A binder for this site on D,D-heptose 1,7-bisphosphate phosphatase faces a problem of mixed chemistry. The surface is mostly loops, where arginines and polar groups that need partners lie among aromatic and aliphatic side chains that favor burial. All structures and binding effects described here are computed predictions, not laboratory measurements.

Target sequence: MSKVSKSPSVFLDRDGVLNKDIGYVHKPSQINWIPGAKEAVALLKNQGYLVFVVTNQSGIARGLYTEDEVEYLHAWMNTELLKSGGSSIDDFRYSPYHPAFENETYANFKNWRKPAPGMILDIIEKWPVDNLKSFLIGDRQSDIKAAEAANITGFLFNGGDLLTFVEAILASR

Starting design, a 65-residue minibinder: MKSEREEMLELFDYYMALGYDYAINELEALPPDASLEERLAIIRKEFAKGLDLFEDEMREAARRR

In silico complex, binder last:
Amino acid sequence: MSKVSKSPSVFLDRDGVLNKDIGYVHKPSQINWIPGAKEAVALLKNQGYLVFVVTNQSGIARGLYTEDEVEYLHAWMNTELLKSGGSSIDDFRYSPYHPAFENETYANFKNWRKPAPGMILDIIEKWPVDNLKSFLIGDRQSDIKAAEAANITGFLFNGGDLLTFVEAILASR
Amino acid sequence: MKSEREEMLELFDYYMALGYDYAINELEALPPDASLEERLAIIRKEFAKGLDLFEDEMREAARRR
């Protein structure tokens, strides 16, 4: 079995980075893409990055929406990315866990909820990620802490155009 | 059939739950030795976001009446 070479990778938060965060986003009709978000994904893919999404979705444990709805939304987001730029997210992880709603169904995902690194670590285990050449973009400190715990660099996105933000990161590396 | 008051209270619960979810994530991201004032600021900030969304929803609902 031959070794797969490791790739530079980007881990993206979903709400507040790819789409505007209006709370408990779980349906295509609720997606309002952040300016430059689709273009940023295409740029990263064209530059040879693997691109992943890691998102806290505690609304699942609250019973506000389902895993199937989140998975459908993520598949739909990829169809939109393919239409606009010919590129897509390589994989998604979501954490359904909520500490106030601990039950057998979601208890095993406690370490997936950011600021814990479990979603990132699961991707690193299953994909040929080069940690040193990889980074995370999030809009909250919990994202940055999750990246730190997984030994990858985190960048805090404070709004604006995501393409411009990604271009600046790439220019500095 | 839900009354206007019942709908308002459900939306309030919904958006305060959102503020709570934001707050606990950001509190867990703080260093263990973060000050009380840093923790209170995070709580205020995240609940304010939830409240802003609630107010927007309530104002939009009022315009539709």

The binder meets the target mainly through helix 1 (interface positions 14 to 29), with support from helix 2 (46, 49 and 53). Substitutions always refer to the binder, and the starting design is the first lead.

## Mutant 1: positions 28 and 53

In silico, the affinity of p.Glu28Arg + p.Leu53Ser declines relative to the current lead. Charge reversal at 28 removes a salt bridge to target Arg113 and packing against target Pro115. Ser53 still touches target Ile22 and hydrogen-bonds to its backbone, but offers less nonpolar surface. Either substitution could be responsible.

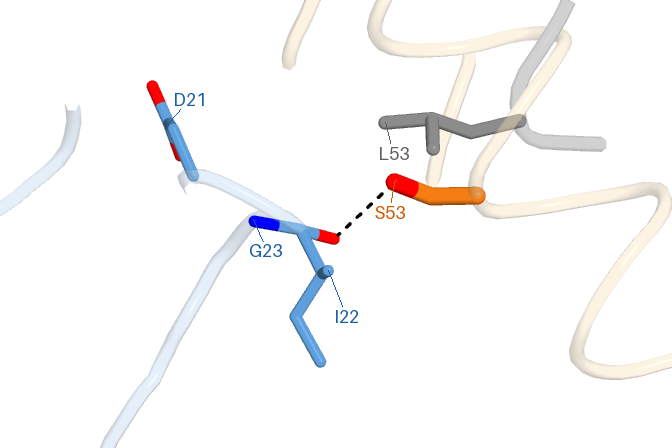
Close-up of p.Leu53Ser by target Asp21, Ile22 and Gly23, with the old side chain gray, the new one orange and target residues blue. Only one of the repeated predictions is pictured each time, with dashes for its possible hydrogen bonds; the text goes by what most predictions agree on, which may be fewer bonds.

## Mutant 2: positions 29 and 46

For p.Ala29Ser + p.Glu46Met, predicted affinity worsens sharply. Ala29 lies against target Gln141, Ser142 and Lys145, while Glu46 pairs with target Arg140, a salt bridge methionine cannot make. The mutant has no reliable bound arrangement, so its contacts are unknown.

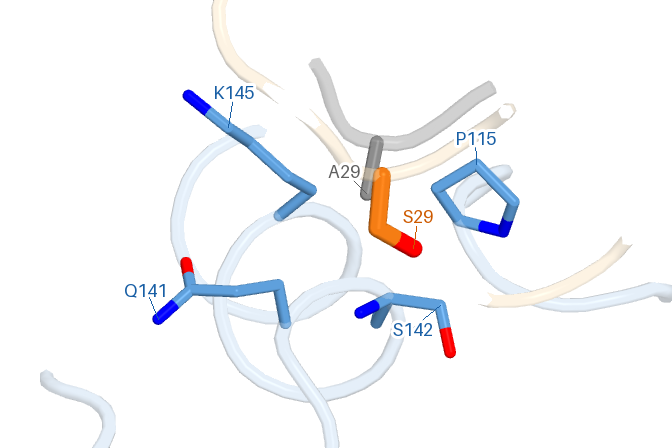
p.Ala29Ser beside target Pro115, Gln141, Ser142 and Lys145.

## Mutant 3: positions 18 and 25

The prediction for p.Leu18Tyr + p.Asn25Asp is a large improvement. Tyr18 keeps leucine's contacts with target Gly23 and Tyr24 and adds hydrogen bonds to target Asp21 and Arg140. Asp25 turns a hydrogen bond with target Arg113 into a salt bridge and also bonds to target Asn56. Both plausibly help by satisfying polar groups, and this mutant becomes the current lead.

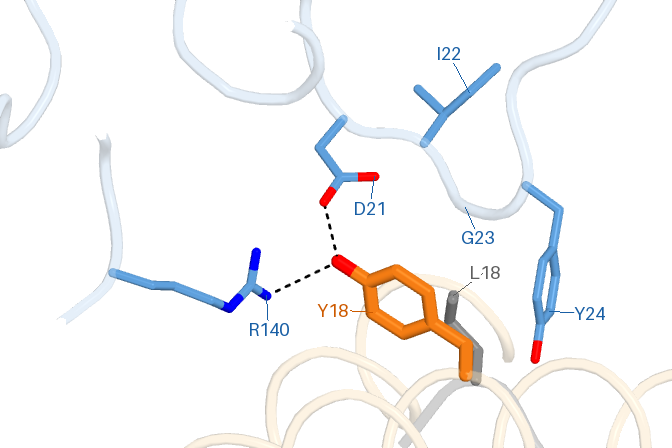
p.Leu18Tyr among target Asp21, Gly23, Tyr24 and Arg140.

## Mutant 4: positions 28 and 49

Modelled binding of p.Glu28Lys + p.Lys49Arg shows parity with the current lead. Lys28 retains contact with target Pro115 but forfeits the Arg113 salt bridge. Arg49, still near the like charge of target Arg140, gains a salt bridge to target Asp139. Loss and gain may cancel, and the lead stands.

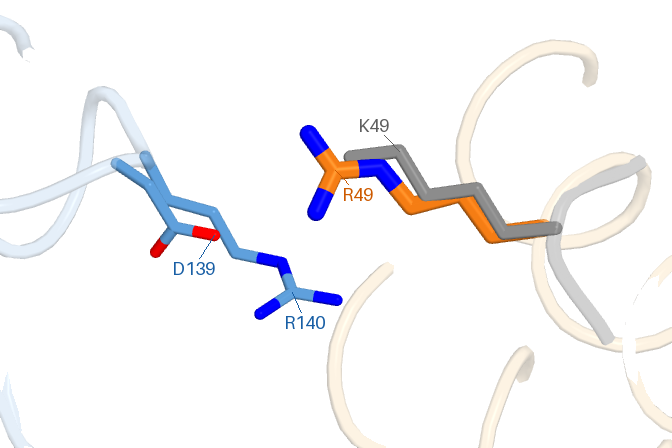
p.Lys49Arg near target Asp139 and Arg140.

## Mutant 5: positions 14 and 17

In the model, p.Tyr14Met + p.Ala17Trp appears neutral and is not retained. Methionine covers target Tyr24 and Leu64 as tyrosine does. Trp17 keeps contact with target Arg62 and reaches Leu64, but hydrogen bonds to target Tyr24 from the backbone at 17 and from binder Asp21 disappear, perhaps offsetting the added packing.

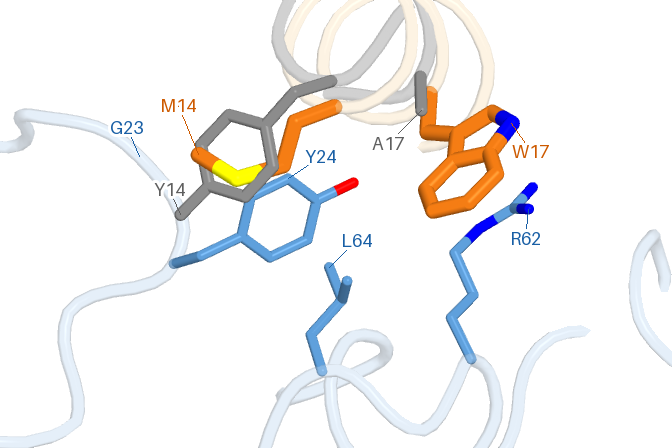
p.Tyr14Met + p.Ala17Trp by target Tyr24, Arg62 and Leu64.

## Mutant 6: positions 28 and 49

The computed affinity of p.Glu28Phe + p.Lys49Gly falls far below that of the current lead. Phe28 holds neither Arg113 nor Pro115 of the target, Gly49 only grazes target Ile22 and Gly23, and the binder shifts. Since mutant 4 tolerates losing the same salt bridge, that loss is probably not the whole explanation.

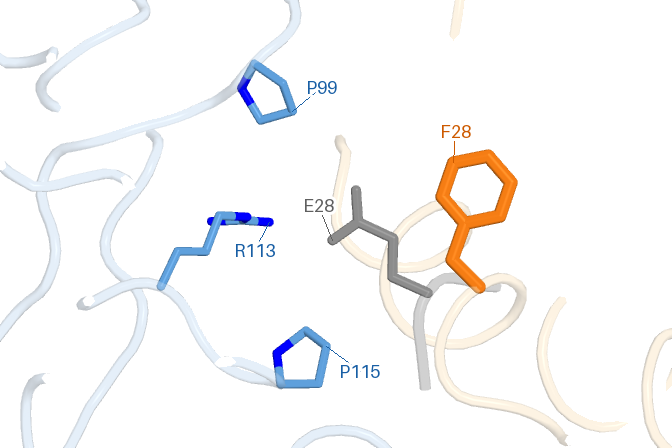
p.Glu28Phe near target Pro99, Arg113 and Pro115.

## Mutant 7: positions 22 and 29

With p.Tyr22Phe + p.Ala29Leu, expected affinity worsens greatly. Both residues keep their partners: target Arg140 for Phe22, and target Pro115, Gln141, Ser142 and Lys145 for Leu29. Yet binder Tyr18 and Asp25 lose hydrogen bonds to target Arg140 and Asn56, respectively. The bulkier leucine may pry the helix from its seat.

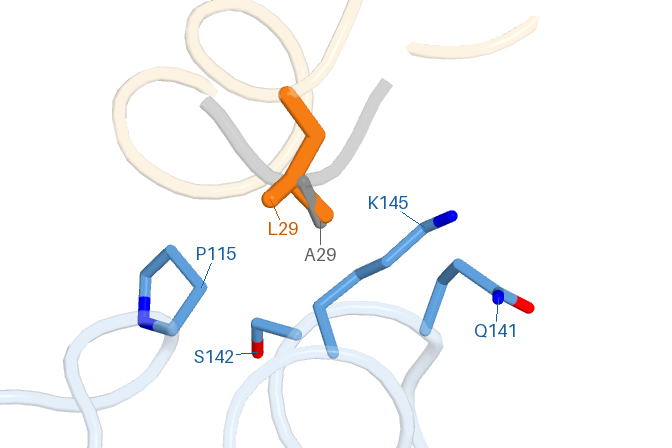
p.Ala29Leu against target Pro115, Gln141, Ser142 and Lys145.

## Mutant 8: positions 22 and 28

Computationally, p.Tyr22Lys + p.Glu28Asp is an improvement. The shorter Asp28 preserves the salt bridge to target Arg113 and contact with Pro115. Lys22 lies along target Arg140 as tyrosine does, despite their like charges. Binder Asp25 gains a hydrogen bond to target His98, while Tyr18 loses its bond to Arg140. The contacts do not clearly explain the gain. This mutant becomes the current lead.

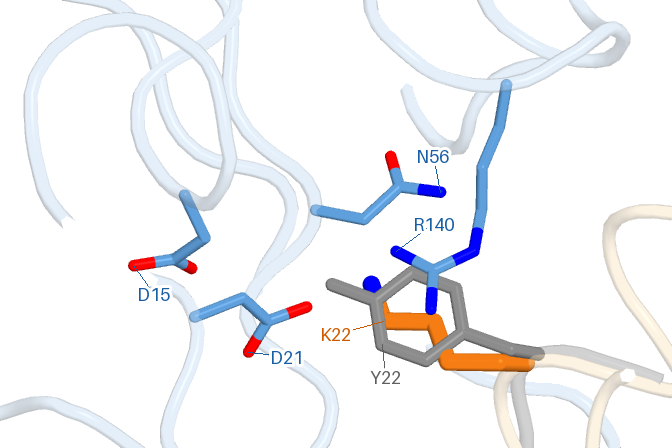
p.Tyr22Lys near target Asp15, Asp21, Asn56 and Arg140.

## Mutant 9: positions 17 and 29

Predicted binding of p.Ala17Ser + p.Ala29Tyr shows a loss relative to the current lead. Ser17 preserves the backbone hydrogen bond to target Tyr24. Tyr29 touches target Pro115 and Lys145 but loses Gln141 and Ser142, suggesting that the ring cannot settle where a methyl group fits.

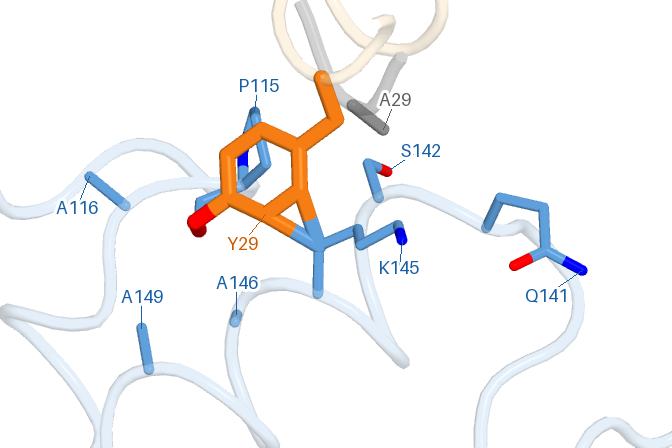
p.Ala29Tyr with target Pro115, Gln141, Ser142 and Lys145.

## Mutant 10: positions 22 and 53

In the calculation, p.Lys22Arg + p.Leu53Gly appears to compromise binding. Arg22 adds a salt bridge to target Asp21 and a backbone hydrogen bond with target Arg140, whereas Gly53 gives up target Ile22. As in mutant 1, shrinking Leu53 accompanies a decline, hinting that its hydrophobic contact matters.

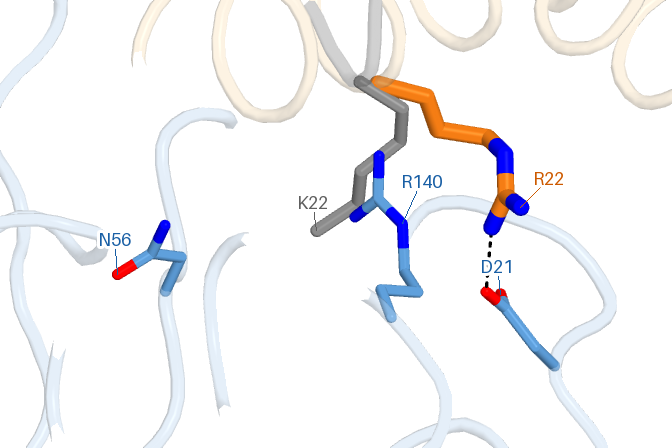
p.Lys22Arg near target Asp21, Asn56 and Arg140.

## Mutant 11: positions 14 and 49

In silico, the affinity of p.Tyr14Trp + p.Lys49Gln is on par with the current lead, which stays. Trp14 covers target Tyr24 and Leu64 and extends to His26. Gln49 replaces the like-charge encounter with target Arg140 by a hydrogen bond. The contacts leave unexplained why these seemingly favorable changes bring no benefit.

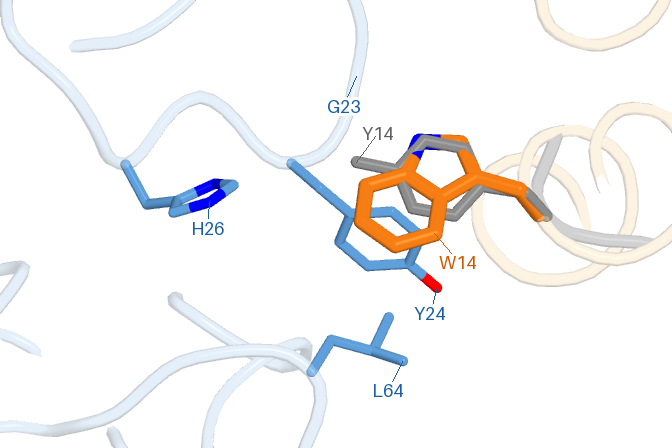
p.Tyr14Trp by target Tyr24, His26 and Leu64.

## Mutant 12: positions 17 and 29

For p.Ala17Trp + p.Ala29Tyr, computed affinity worsens steeply. Rings replace the alanines facing target Tyr24 and the Pro115 region, and no dependable complex emerges. Only position 17 differs from mutant 9, so alongside Tyr29, tryptophan fares worse than serine. The helix may be unable to accommodate bulk at both places.

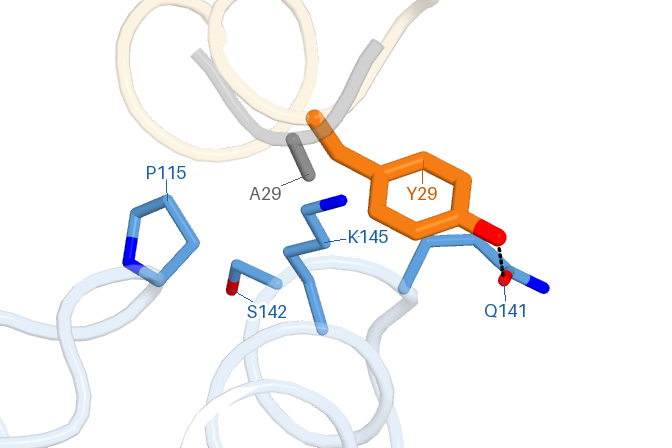
p.Ala29Tyr beside target Pro115, Gln141, Ser142 and Lys145.

## Mutant 13: positions 14 and 22

The prediction for p.Tyr14Ala + p.Lys22Ile is a setback. Ile22 still rests on target Arg140. Ala14 makes a backbone hydrogen bond to target Tyr24 but no longer packs against it or Leu64, and binder Ala17 and Asp21 lose their bonds to Tyr24. Given the tolerance of methionine and tryptophan at 14, lost bulk is a plausible cause.

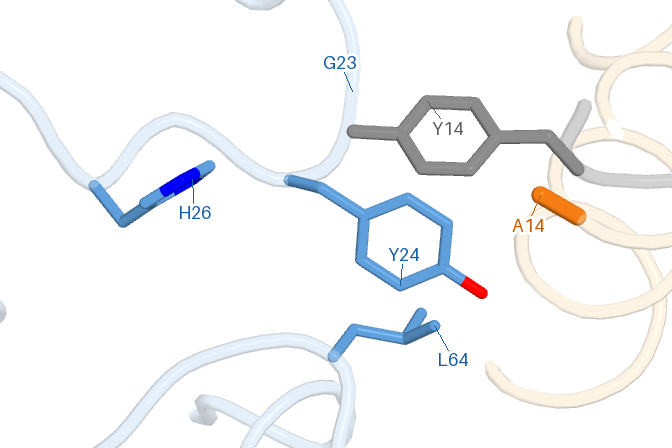
p.Tyr14Ala near target Tyr24, His26 and Leu64.

## Mutant 14: positions 29 and 46

Modelled binding of p.Ala29Asn + p.Glu46Asp shows a large loss against the current lead. No trustworthy binding mode is found. Asparagine may crowd alanine's place beside target Gln141 and Ser142, while aspartate keeps the charge at 46 but may fall short of target Arg140.

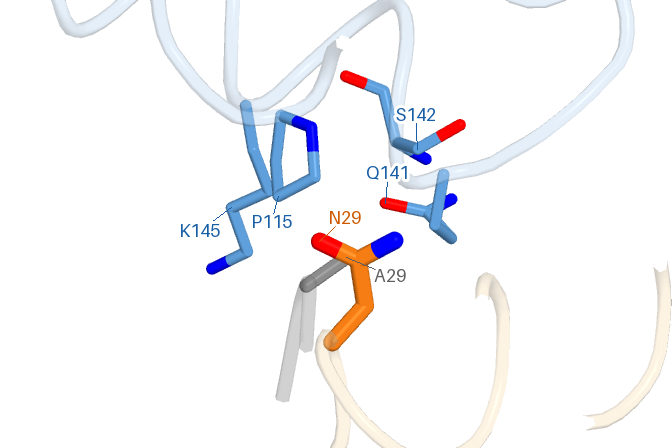
p.Ala29Asn with target Pro115, Gln141, Ser142 and Lys145.

## Mutant 15: positions 17 and 21

In the model, p.Ala17Gln + p.Asp21Tyr appears to compromise binding severely, leaving the binder's placement uncertain. In the lead, Ala17 bonds to target Tyr24 through the backbone. Binder Asp21 pairs with target Arg62 and hydrogen-bonds to Tyr24, Ser58 and, through the backbone, His98. A bulky, uncharged ring is unlikely to reproduce this network, though Gln17 may share the blame.

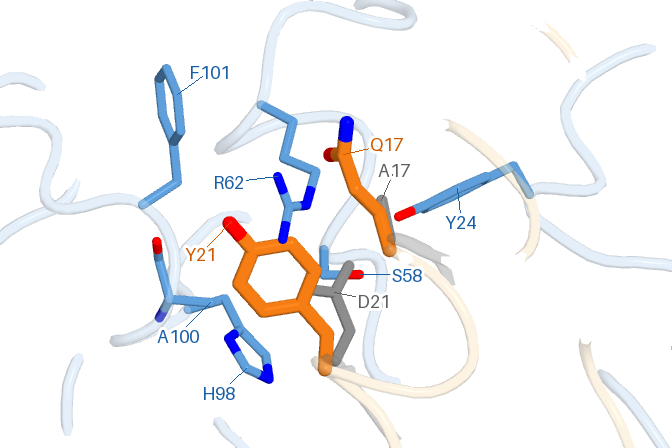
p.Ala17Gln + p.Asp21Tyr, laid onto the earlier design's pose, by target Tyr24, Ser58, Arg62 and His98.

## Mutant 16: positions 20 and 24

The computed affinity of p.Tyr20Met + p.Ile24His matches that of the current lead, which is kept. Met20 takes over tyrosine's contact with target Ala100. His24 still touches target His98 and adds Ala100 and a backbone hydrogen bond with Arg113. These positions seem to allow some chemical variety.

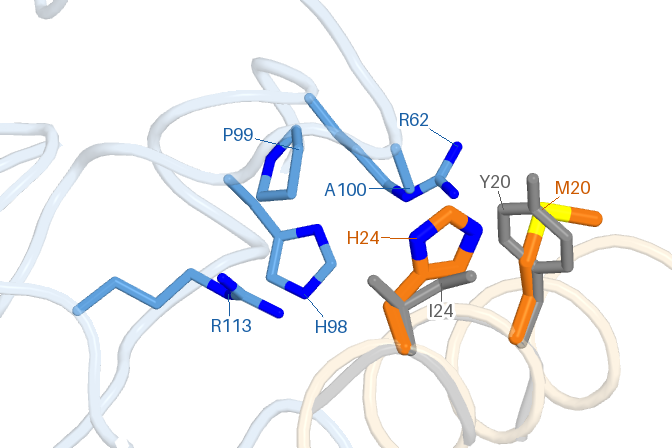
p.Tyr20Met + p.Ile24His near target His98, Pro99, Ala100 and Arg113.

## Mutant 17: positions 25 and 29

With p.Asp25Tyr + p.Ala29Lys, expected affinity worsens drastically. The model cannot place this binder with confidence. Tyrosine removes the carboxylate linking target Asn56, His98 and Arg113, while lysine brings length and positive charge beside target Lys145. Either could disrupt the fit.

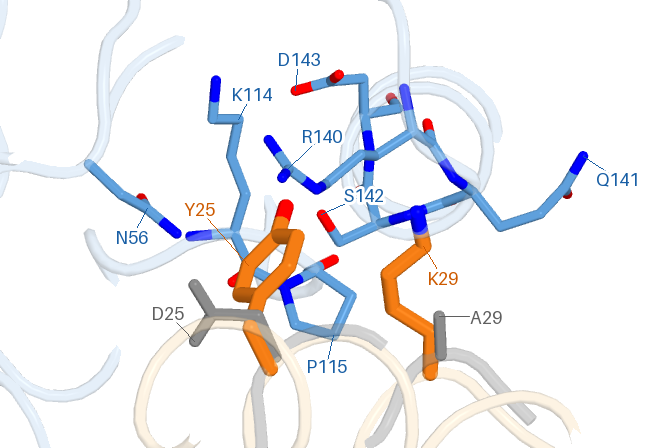
p.Asp25Tyr + p.Ala29Lys, laid onto the earlier design's pose, near target Asn56, Pro115, Gln141 and Ser142.

## What the target asks of a binder

The best design is mutant 8, carrying p.Leu18Tyr + p.Tyr22Lys + p.Asn25Asp + p.Glu28Asp. It is predicted to bind far better than the starting design, with a confidently modelled interface.

Final sequence: MKSEREEMLELFDYYMAYGYDKAIDELDALPPDASLEERLAIIRKEFAKGLDLFEDEMREAARRR

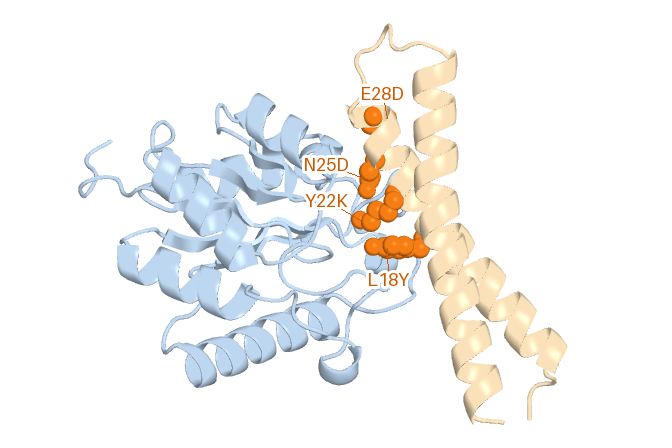
The final complex, with the target pale blue, the binder pale orange and side chains that differ from the start as orange spheres.

Because substitutions come in pairs, individual preferences remain inferences. The predictions favor an acidic face on the binder: Asp21 toward target Arg62, Asp25 and Asp28 toward Arg113, and Glu46 toward Arg140. Binder Glu26, never varied, hydrogen-bonds to target Gln141 and Ser142.

Around these charges, they favor binder Tyr18, which both packs and hydrogen-bonds, a large hydrophobic residue at 14 over target Tyr24 and Leu64, and Leu53 against target Ile22. Lysine serves at binder position 22, although the reason is unclear, while 20, 24 and 49 tolerate some alternatives.

The predictions disfavor aromatic rings in place of the binder's acids and the trimming of positions 14, 49 or 53 to very small residues. Most consistently, they favor leaving Ala29 alone: every mutant that replaces it, even with serine, is predicted to bind less well.